# Substitutions in a minibinder against a bacterial MutH/Sau3AI domain protein

The binder covered a surface formed mostly of loops, where exposed hydrophobic side chains lay among charged and polar ones. The target was a bacterial DNA mismatch repair MutH/type II restriction enzyme Sau3AI domain-containing protein. All structures and binding effects described here were computed, not measured.

Target sequence: MVVSPNHAKRLPAPQTTEELRVRALALAGHTVAEVAARLQVALPTKPGHSKGFIGSLAELALGADPTARDRPDFPALGVELKTVPVNAVGYPVESTFCCKIAMATADREEWETSRLRQRLHTVLWLPVEKDQLAGLGNRRFGRARLWTPSATQTDLLQADWEDLIGALGAGRVPSAHEGKILQLRPKAANRKGRALSPGDGGTIMALPLGFYLRARFTATILLTPENR

Starting binder, 89 residues: SKKARILRIYLRKLVNQLAELEGTEDLRQTANDFIAAGDGGDGDDPDISDRIIDDFFLFLEKLGEFADDHPEAALIWRNAMDFFVELVA

Backbone model:
């Protein structure tokens, strides 16, 4: 049985972006086990039960809003939290889920008010080292980055979003190849071959579609020096 | 391109390593399909180059998912990620 972070005592929400930054930077270099112990949260006991655990742990450690279904994790600040598994040199080892597509209303969205733009407006990136030779508890948090897209990054996101949404409006499901930095994929707990198969514009077999950022784009965010 | 040839050689090595492990048939097929498709549309187009990089990363995600459940593949995955980072540097 996995003990959920939802059973731990909650920290109050940070009242300023600087308070949030300070909390997030204080995680850097600490292991998942150390942070979990401080929060009195048990680690998952079985392989495969760790999915989502680190994200939930980070939410607790930073005081994220537990009711944030359609709102940012820090709604008073307008900040989303994104945990990102990275390798030894800090390169993301996965694409990053952004949000689901609301298929019923997707063709009526404009970029400026789109759910994707709202979700990516301000993001707190929290890297977590992933070494599959080490257990979950030994993975370390990296240095957090507070980010808002540049004008150039926004133009790329908008172009990809319009192309992907346009394909859906024309009755075609985009393949995983489409989009320079943004892609549309089935959102799955298990990303087995179906995510790589439905590139022909045919029927999506089982899962709703979501927007993902390509790892090489996230790498440009995480591996570029901050403005100092 | 030189990088495409280096990647193709590495993928063949990867297939051979995976062949020694149980349950890797789907991964090996994905890698072999990538090898077979490798040079199509490879002219001077930068987007084709990004597509090759992106497709290789999609394979690495699949390999990483396998390695999450199969510790015997963990070193193979780590080495493949190191190769990928060097390839895109």

Binder helix 3 faced the target's E94, S95, H177, R185, R214 and R216, while helix 4 lay against target Y91, V93 and D131 to L133. Each variant was built from and compared with the running best, initially the starting design.

## 1. E61->K / W77->S

Binder E61, in helix 3, packed against target E94, hydrogen-bonded to S95 and formed a salt bridge with R185. W77, in helix 4, rested on target V93 and Q132. Predicted affinity fell sharply. The binder shifted pose, with K61 hydrogen-bonding to the backbone of target V89 and S77 making no stable contact. Charge reversal and loss of the aromatic ring were both plausible causes.

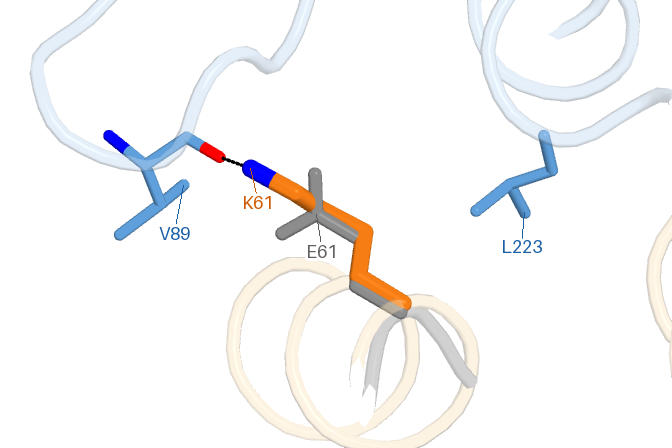
E61->K near target V89 and L223, with the old binder superimposed on the new pose (old side chain gray, new orange, target residues blue). The close-ups each come from a single predicted structure, whose polar contacts are dashed; only those that persist from model to model count as bonds in the text.

## 2. L58->I / R78->Y

Binder L58 grazed target A176, Q183 and R185, while R78 paired with target D131 and packed on L133. The variant underperformed badly in silico, and could not be placed reliably. Tyrosine lacks the charge for that salt bridge, which may have mattered.

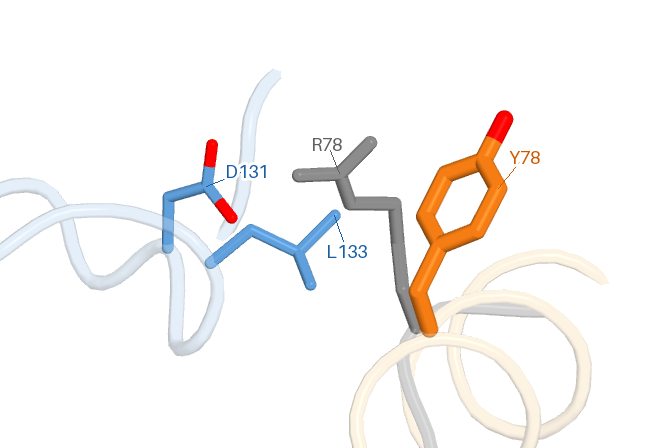
R78->Y overlaid on the earlier pose, with target D131 and L133.

## 3. G64->L / E65->I / A74->L

The backbone of binder G64 hydrogen-bonded to target Q132, E65 lay against target R191, and A74 against Q132 and L133. The modelled interface deteriorated severely, leaving no dependable binding geometry. Leucines replacing such small residues may have crowded the target's Q132 loop.

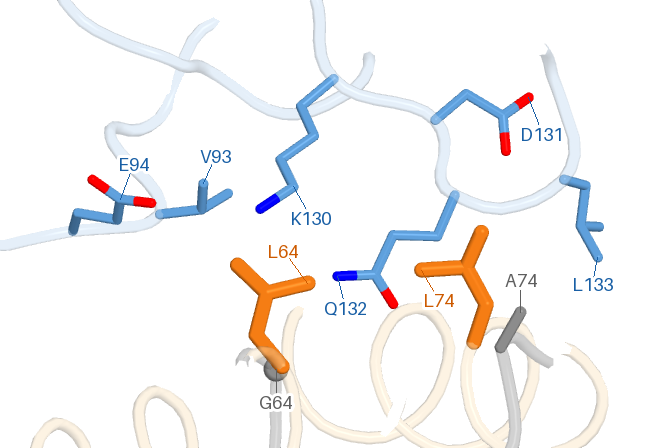
A74->L and G64->L overlaid on the earlier pose, around target K130 to L133.

## 4. D50->R / F57->W / G64->P

In helix 3, D50 touched target R216, F57 packed on target V93, E94 and A215, and G64 bonded to Q132. The combination was expected to hurt binding greatly, and its placement was uncertain. Arginine could repel target R216, tryptophan needs more room, and proline disrupts helices.

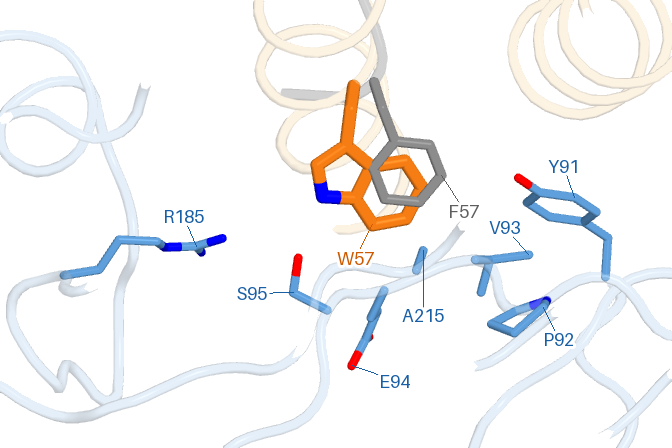
F57->W overlaid on the earlier pose, near target V93, E94 and A215.

## 5. L58->Q / E65->R / R78->P

Binder L58 lightly touched target A176, Q183 and R185, E65 met R191, and R78 engaged D131 and L133. These substitutions were predicted to weaken binding greatly. No reliable complex emerged, possibly because R65 repelled target R191 or because proline removed a salt bridge and distorted helix 4.

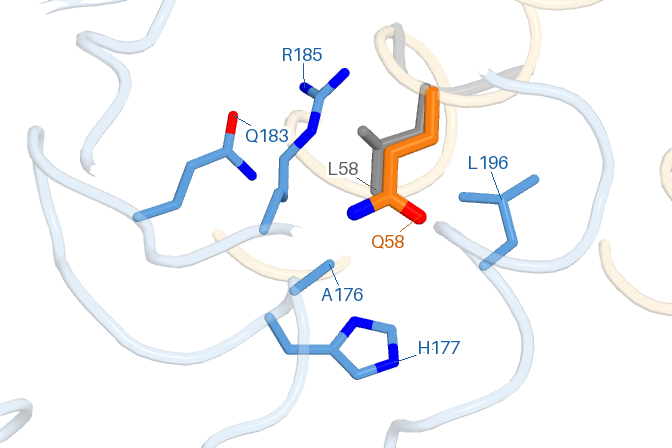
L58->Q overlaid on the earlier pose, near target A176, Q183 and R185.

## 6. D54->S / A67->N

Binder D54 formed salt bridges with target R214 and R216, whereas A67 only brushed target Q132. Predicted affinity fell steeply, and the pose became uncertain. Losing the acid beside those arginines was the likelier cause, though it was not tested alone.

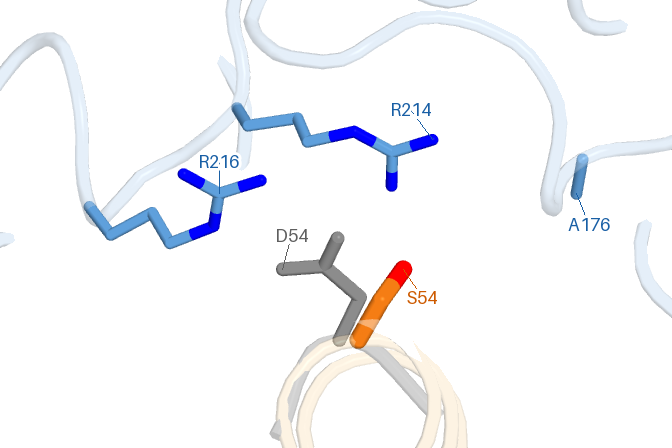
D54->S overlaid on the earlier pose, with target R214 and R216.

## 7. D55->N / V88->L

Binder D55 hydrogen-bonded to target H177, and V88, late in helix 4, packed on target Y91. In silico, the variant underperformed by a wide margin, without settling into a trustworthy pose. The earlier contacts did not explain so large an effect from conservative changes.

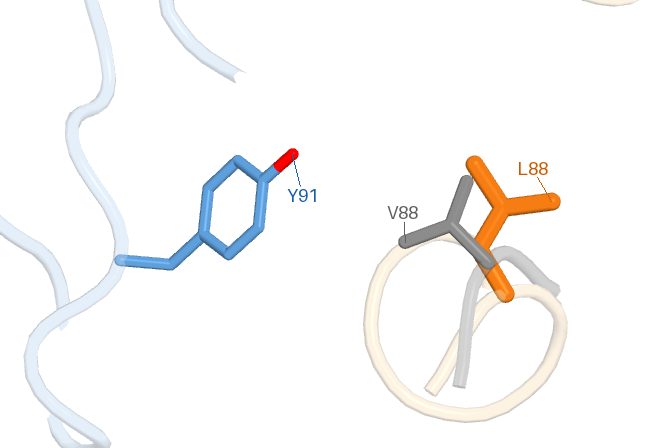
V88->L overlaid on the earlier pose, beside target Y91.

## 8. R51->Y / F57->Y

Binder R51 made marginal contact with target H177, and F57 sat against target V93, E94 and A215. The modelled interface deteriorated drastically, and the binder's position was unresolved. The hydroxyl added at 57 may have fitted poorly in this partly hydrophobic site.

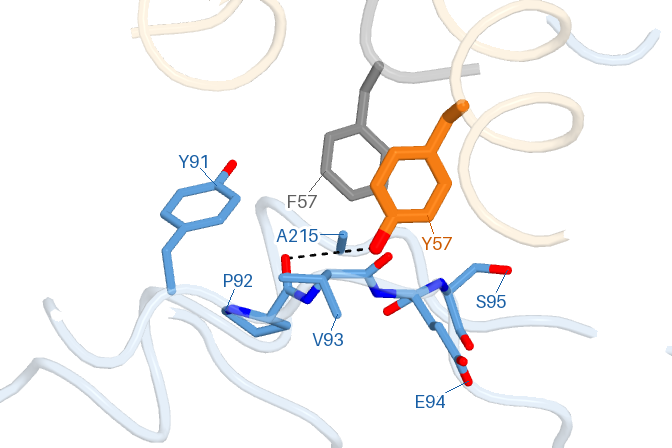
F57->Y with target Y91 to S95 and A215.

## 9. E65->M / L75->I / V85->M

Binder E65 contacted target R191, while in helix 4, L75 skimmed target L133 and V85 packed on Y91. The changes were expected to hurt considerably, and yielded no credible pose. Possible reasons were the lost acid near target R191 and a longer side chain crowding Y91.

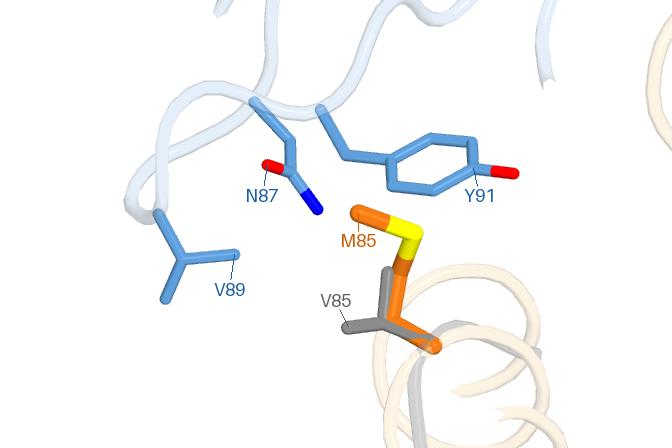
V85->M overlaid on the earlier pose, near target N87, V89 and Y91.

## 10. D68->E / R78->T / F84->M

Binder D68 paired with target K130 and hydrogen-bonded to Q132, R78 engaged target D131 and L133, and F84 packed on Y91. Predicted affinity fell far below that of the running best. E68 formed salt bridges with target K130 and R191, but T78 only grazed L133 and M84 had no persistent contact. Binder A74 also lost target L133. The helix 4 losses probably outweighed the gains, which included a salt bridge from binder D69 to target R191.

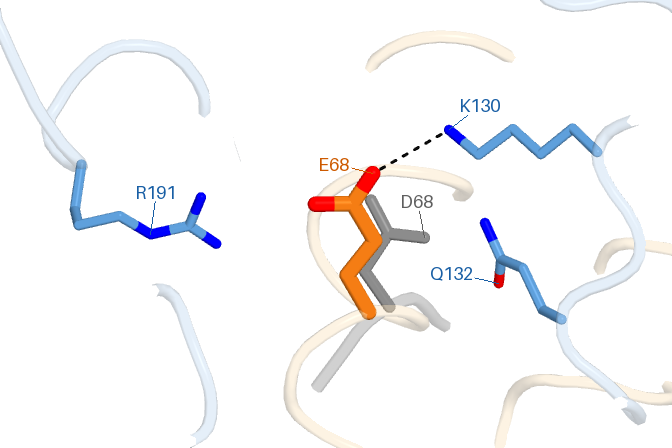
D68->E with target K130, Q132 and R191.

## 11. F57->K / D68->L / R78->V

Binder F57 covered target V93, E94 and A215, while D68 and R78 paired with target K130 and D131, respectively. The variant was predicted to weaken binding severely and could not be positioned with confidence. Removing aromatic packing and both charge pairs together probably left too little to anchor it.

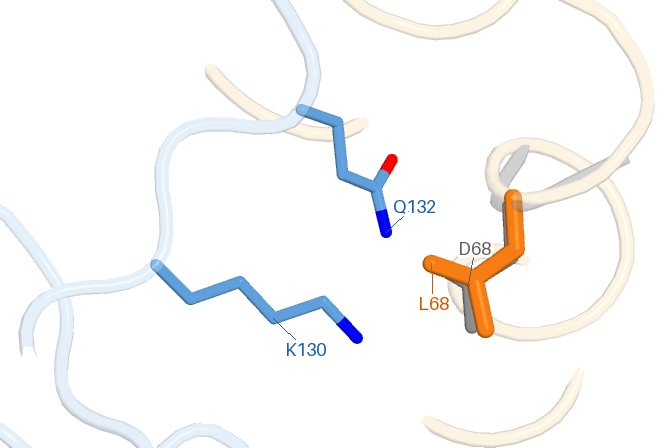
D68->L overlaid on the earlier pose, with target K130 and Q132.

## 12. E65->D / D68->E

In helix 3, E65 packed on target R191, and D68 bonded to target K130 and Q132. The modelled interface improved, and this variant became the running best. D65 gained a salt bridge with target R191. E68 kept the bridge to target K130, packed against it and made a backbone hydrogen bond with Q132. Binder L58 and W77 also gained packing on target H177 and K130, respectively.

Exchanging the acids' lengths apparently suited their basic partners, although both lay near the like-charged target E94. Neither substitution could be credited alone, but the result suggested that D68->E had not by itself sunk variant 10.

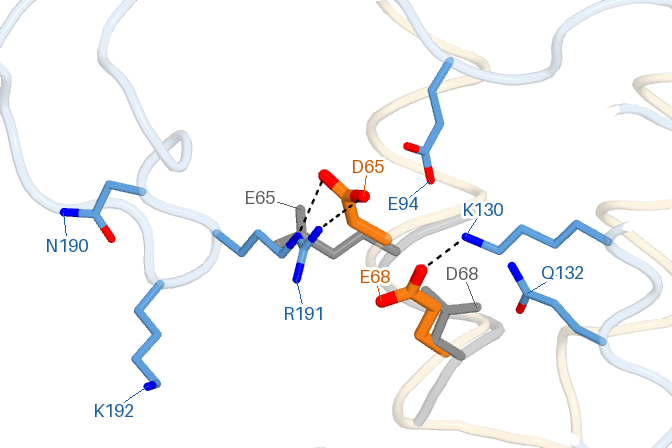
D68->E and E65->D among target E94, K130, Q132 and R191.

## 13. R51->H / L58->M

In the running best, binder R51 had no stable contact and L58 packed on target A176 and H177. Predicted affinity was essentially unchanged, and the substitutions were not kept. H51 packed on target H177 and M58 preserved leucine's contacts, while binder W77 lost target K130. Methionine seemed an adequate hydrophobic replacement, with small gains and losses perhaps cancelling.

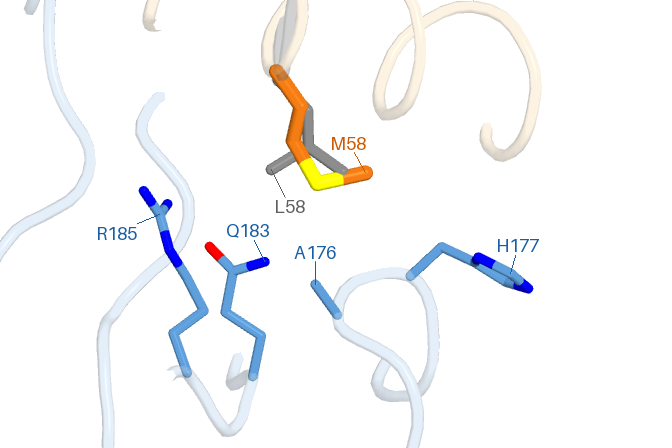
L58->M with target A176, H177, Q183 and R185.

## 14. E68->M / A74->E

Binder E68 engaged target K130 and Q132, and A74 nestled against Q132 and L133. This pair underperformed the running best heavily in silico, with no reliable pose. Methionine could not maintain the salt bridge, and glutamate may have been too large or polar beside target L133.

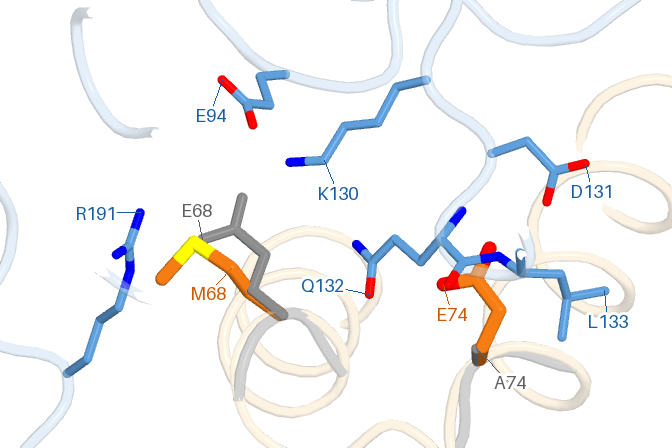
E68->M and A74->E overlaid on the earlier pose, around target K130 to L133.

## 15. F34->Y / V85->A / A89->L

Binder F34, in helix 2, and the C-terminal A89 had no stable target contacts, while V85 packed on target V89 and Y91. The substitutions were predicted to strengthen binding and were carried forward. Binder L89 reached target Y91 and L223, A85 retained Y91, and Y34 brushed H177.

Elsewhere, binder M81 gained packing on target Y91 and R51 on H177, while D82 hydrogen-bonded to target N87. Binder D50, D54 and E68 lost some packing. Broader hydrophobic coverage of target Y91 plausibly explained the gain, though no substitution was isolated.

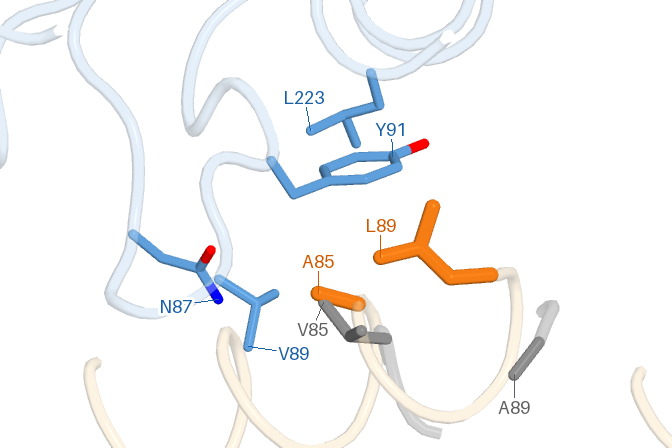
V85->A and A89->L with target N87, V89, Y91 and L223.

## 16. A74->E / M81->Q / E86->W

In helix 4, A74 contacted target Q132 and L133, M81 packed on Y91 and V93, and E86 grazed target V89. The variant was expected to hurt binding substantially. E74 kept alanine's partners, but binder L75 lost target L133, E68 its bond to Q132, and R51 its packing on H177. Q81 retained target V93 and hydrogen-bonded to N87 but left Y91, while W86 found no lasting partner. Polar side chains probably suited these hydrophobic contacts poorly.

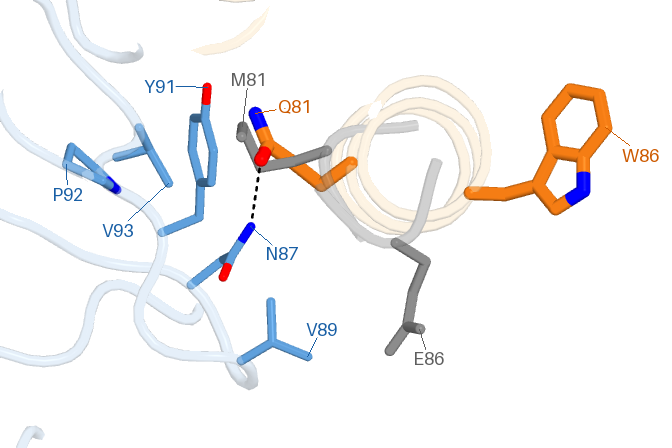
M81->Q and E86->W near target N87, V89, Y91 and V93.

## What the predictions favor

The best design was variant 15, carrying F34->Y / E65->D / D68->E / V85->A / A89->L. It outperformed the starting design in silico, with a confidently predicted interface.

Final binder: SKKARILRIYLRKLVNQLAELEGTEDLRQTANDYIAAGDGGDGDDPDISDRIIDDFFLFLEKLGDFAEDHPEAALIWRNAMDFFAELVL

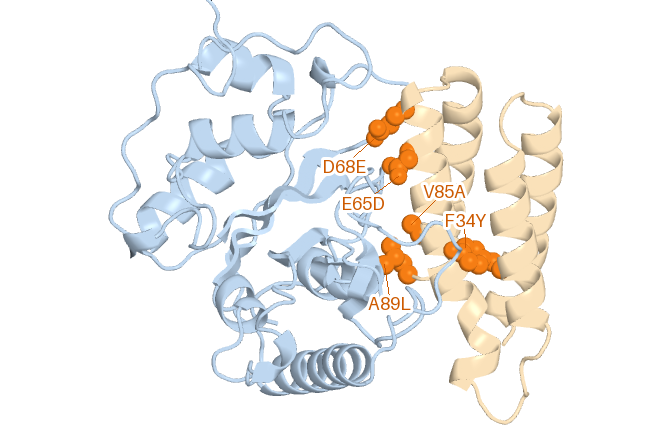
The final complex, with the target pale blue, the binder pale orange and substituted side chains as orange spheres.

Because every variant combined substitutions, preferences at single positions remained inferences. The predictions favored a hydrophobic face of binder F57, W77, M81, F84, A85, V88 and L89 over target Y91 and V93, extending to L223. Around it, they favored acids at binder 54 (facing target R214 and R216), 55 (H177), 61 (S95 and R185) and 68 (K130), with arginine at 78 opposite target D131. Aspartate at 65 accompanied a gain, although its bridge to target R191 was not among the final contacts.

Binder positions 64 and 74 appeared to need small residues beside target Q132, while 58 tolerated leucine or methionine. The changes to avoid were removing or reversing paired charges, putting proline in the interface helices, crowding the target's Q132 loop and making the hydrophobic face more polar.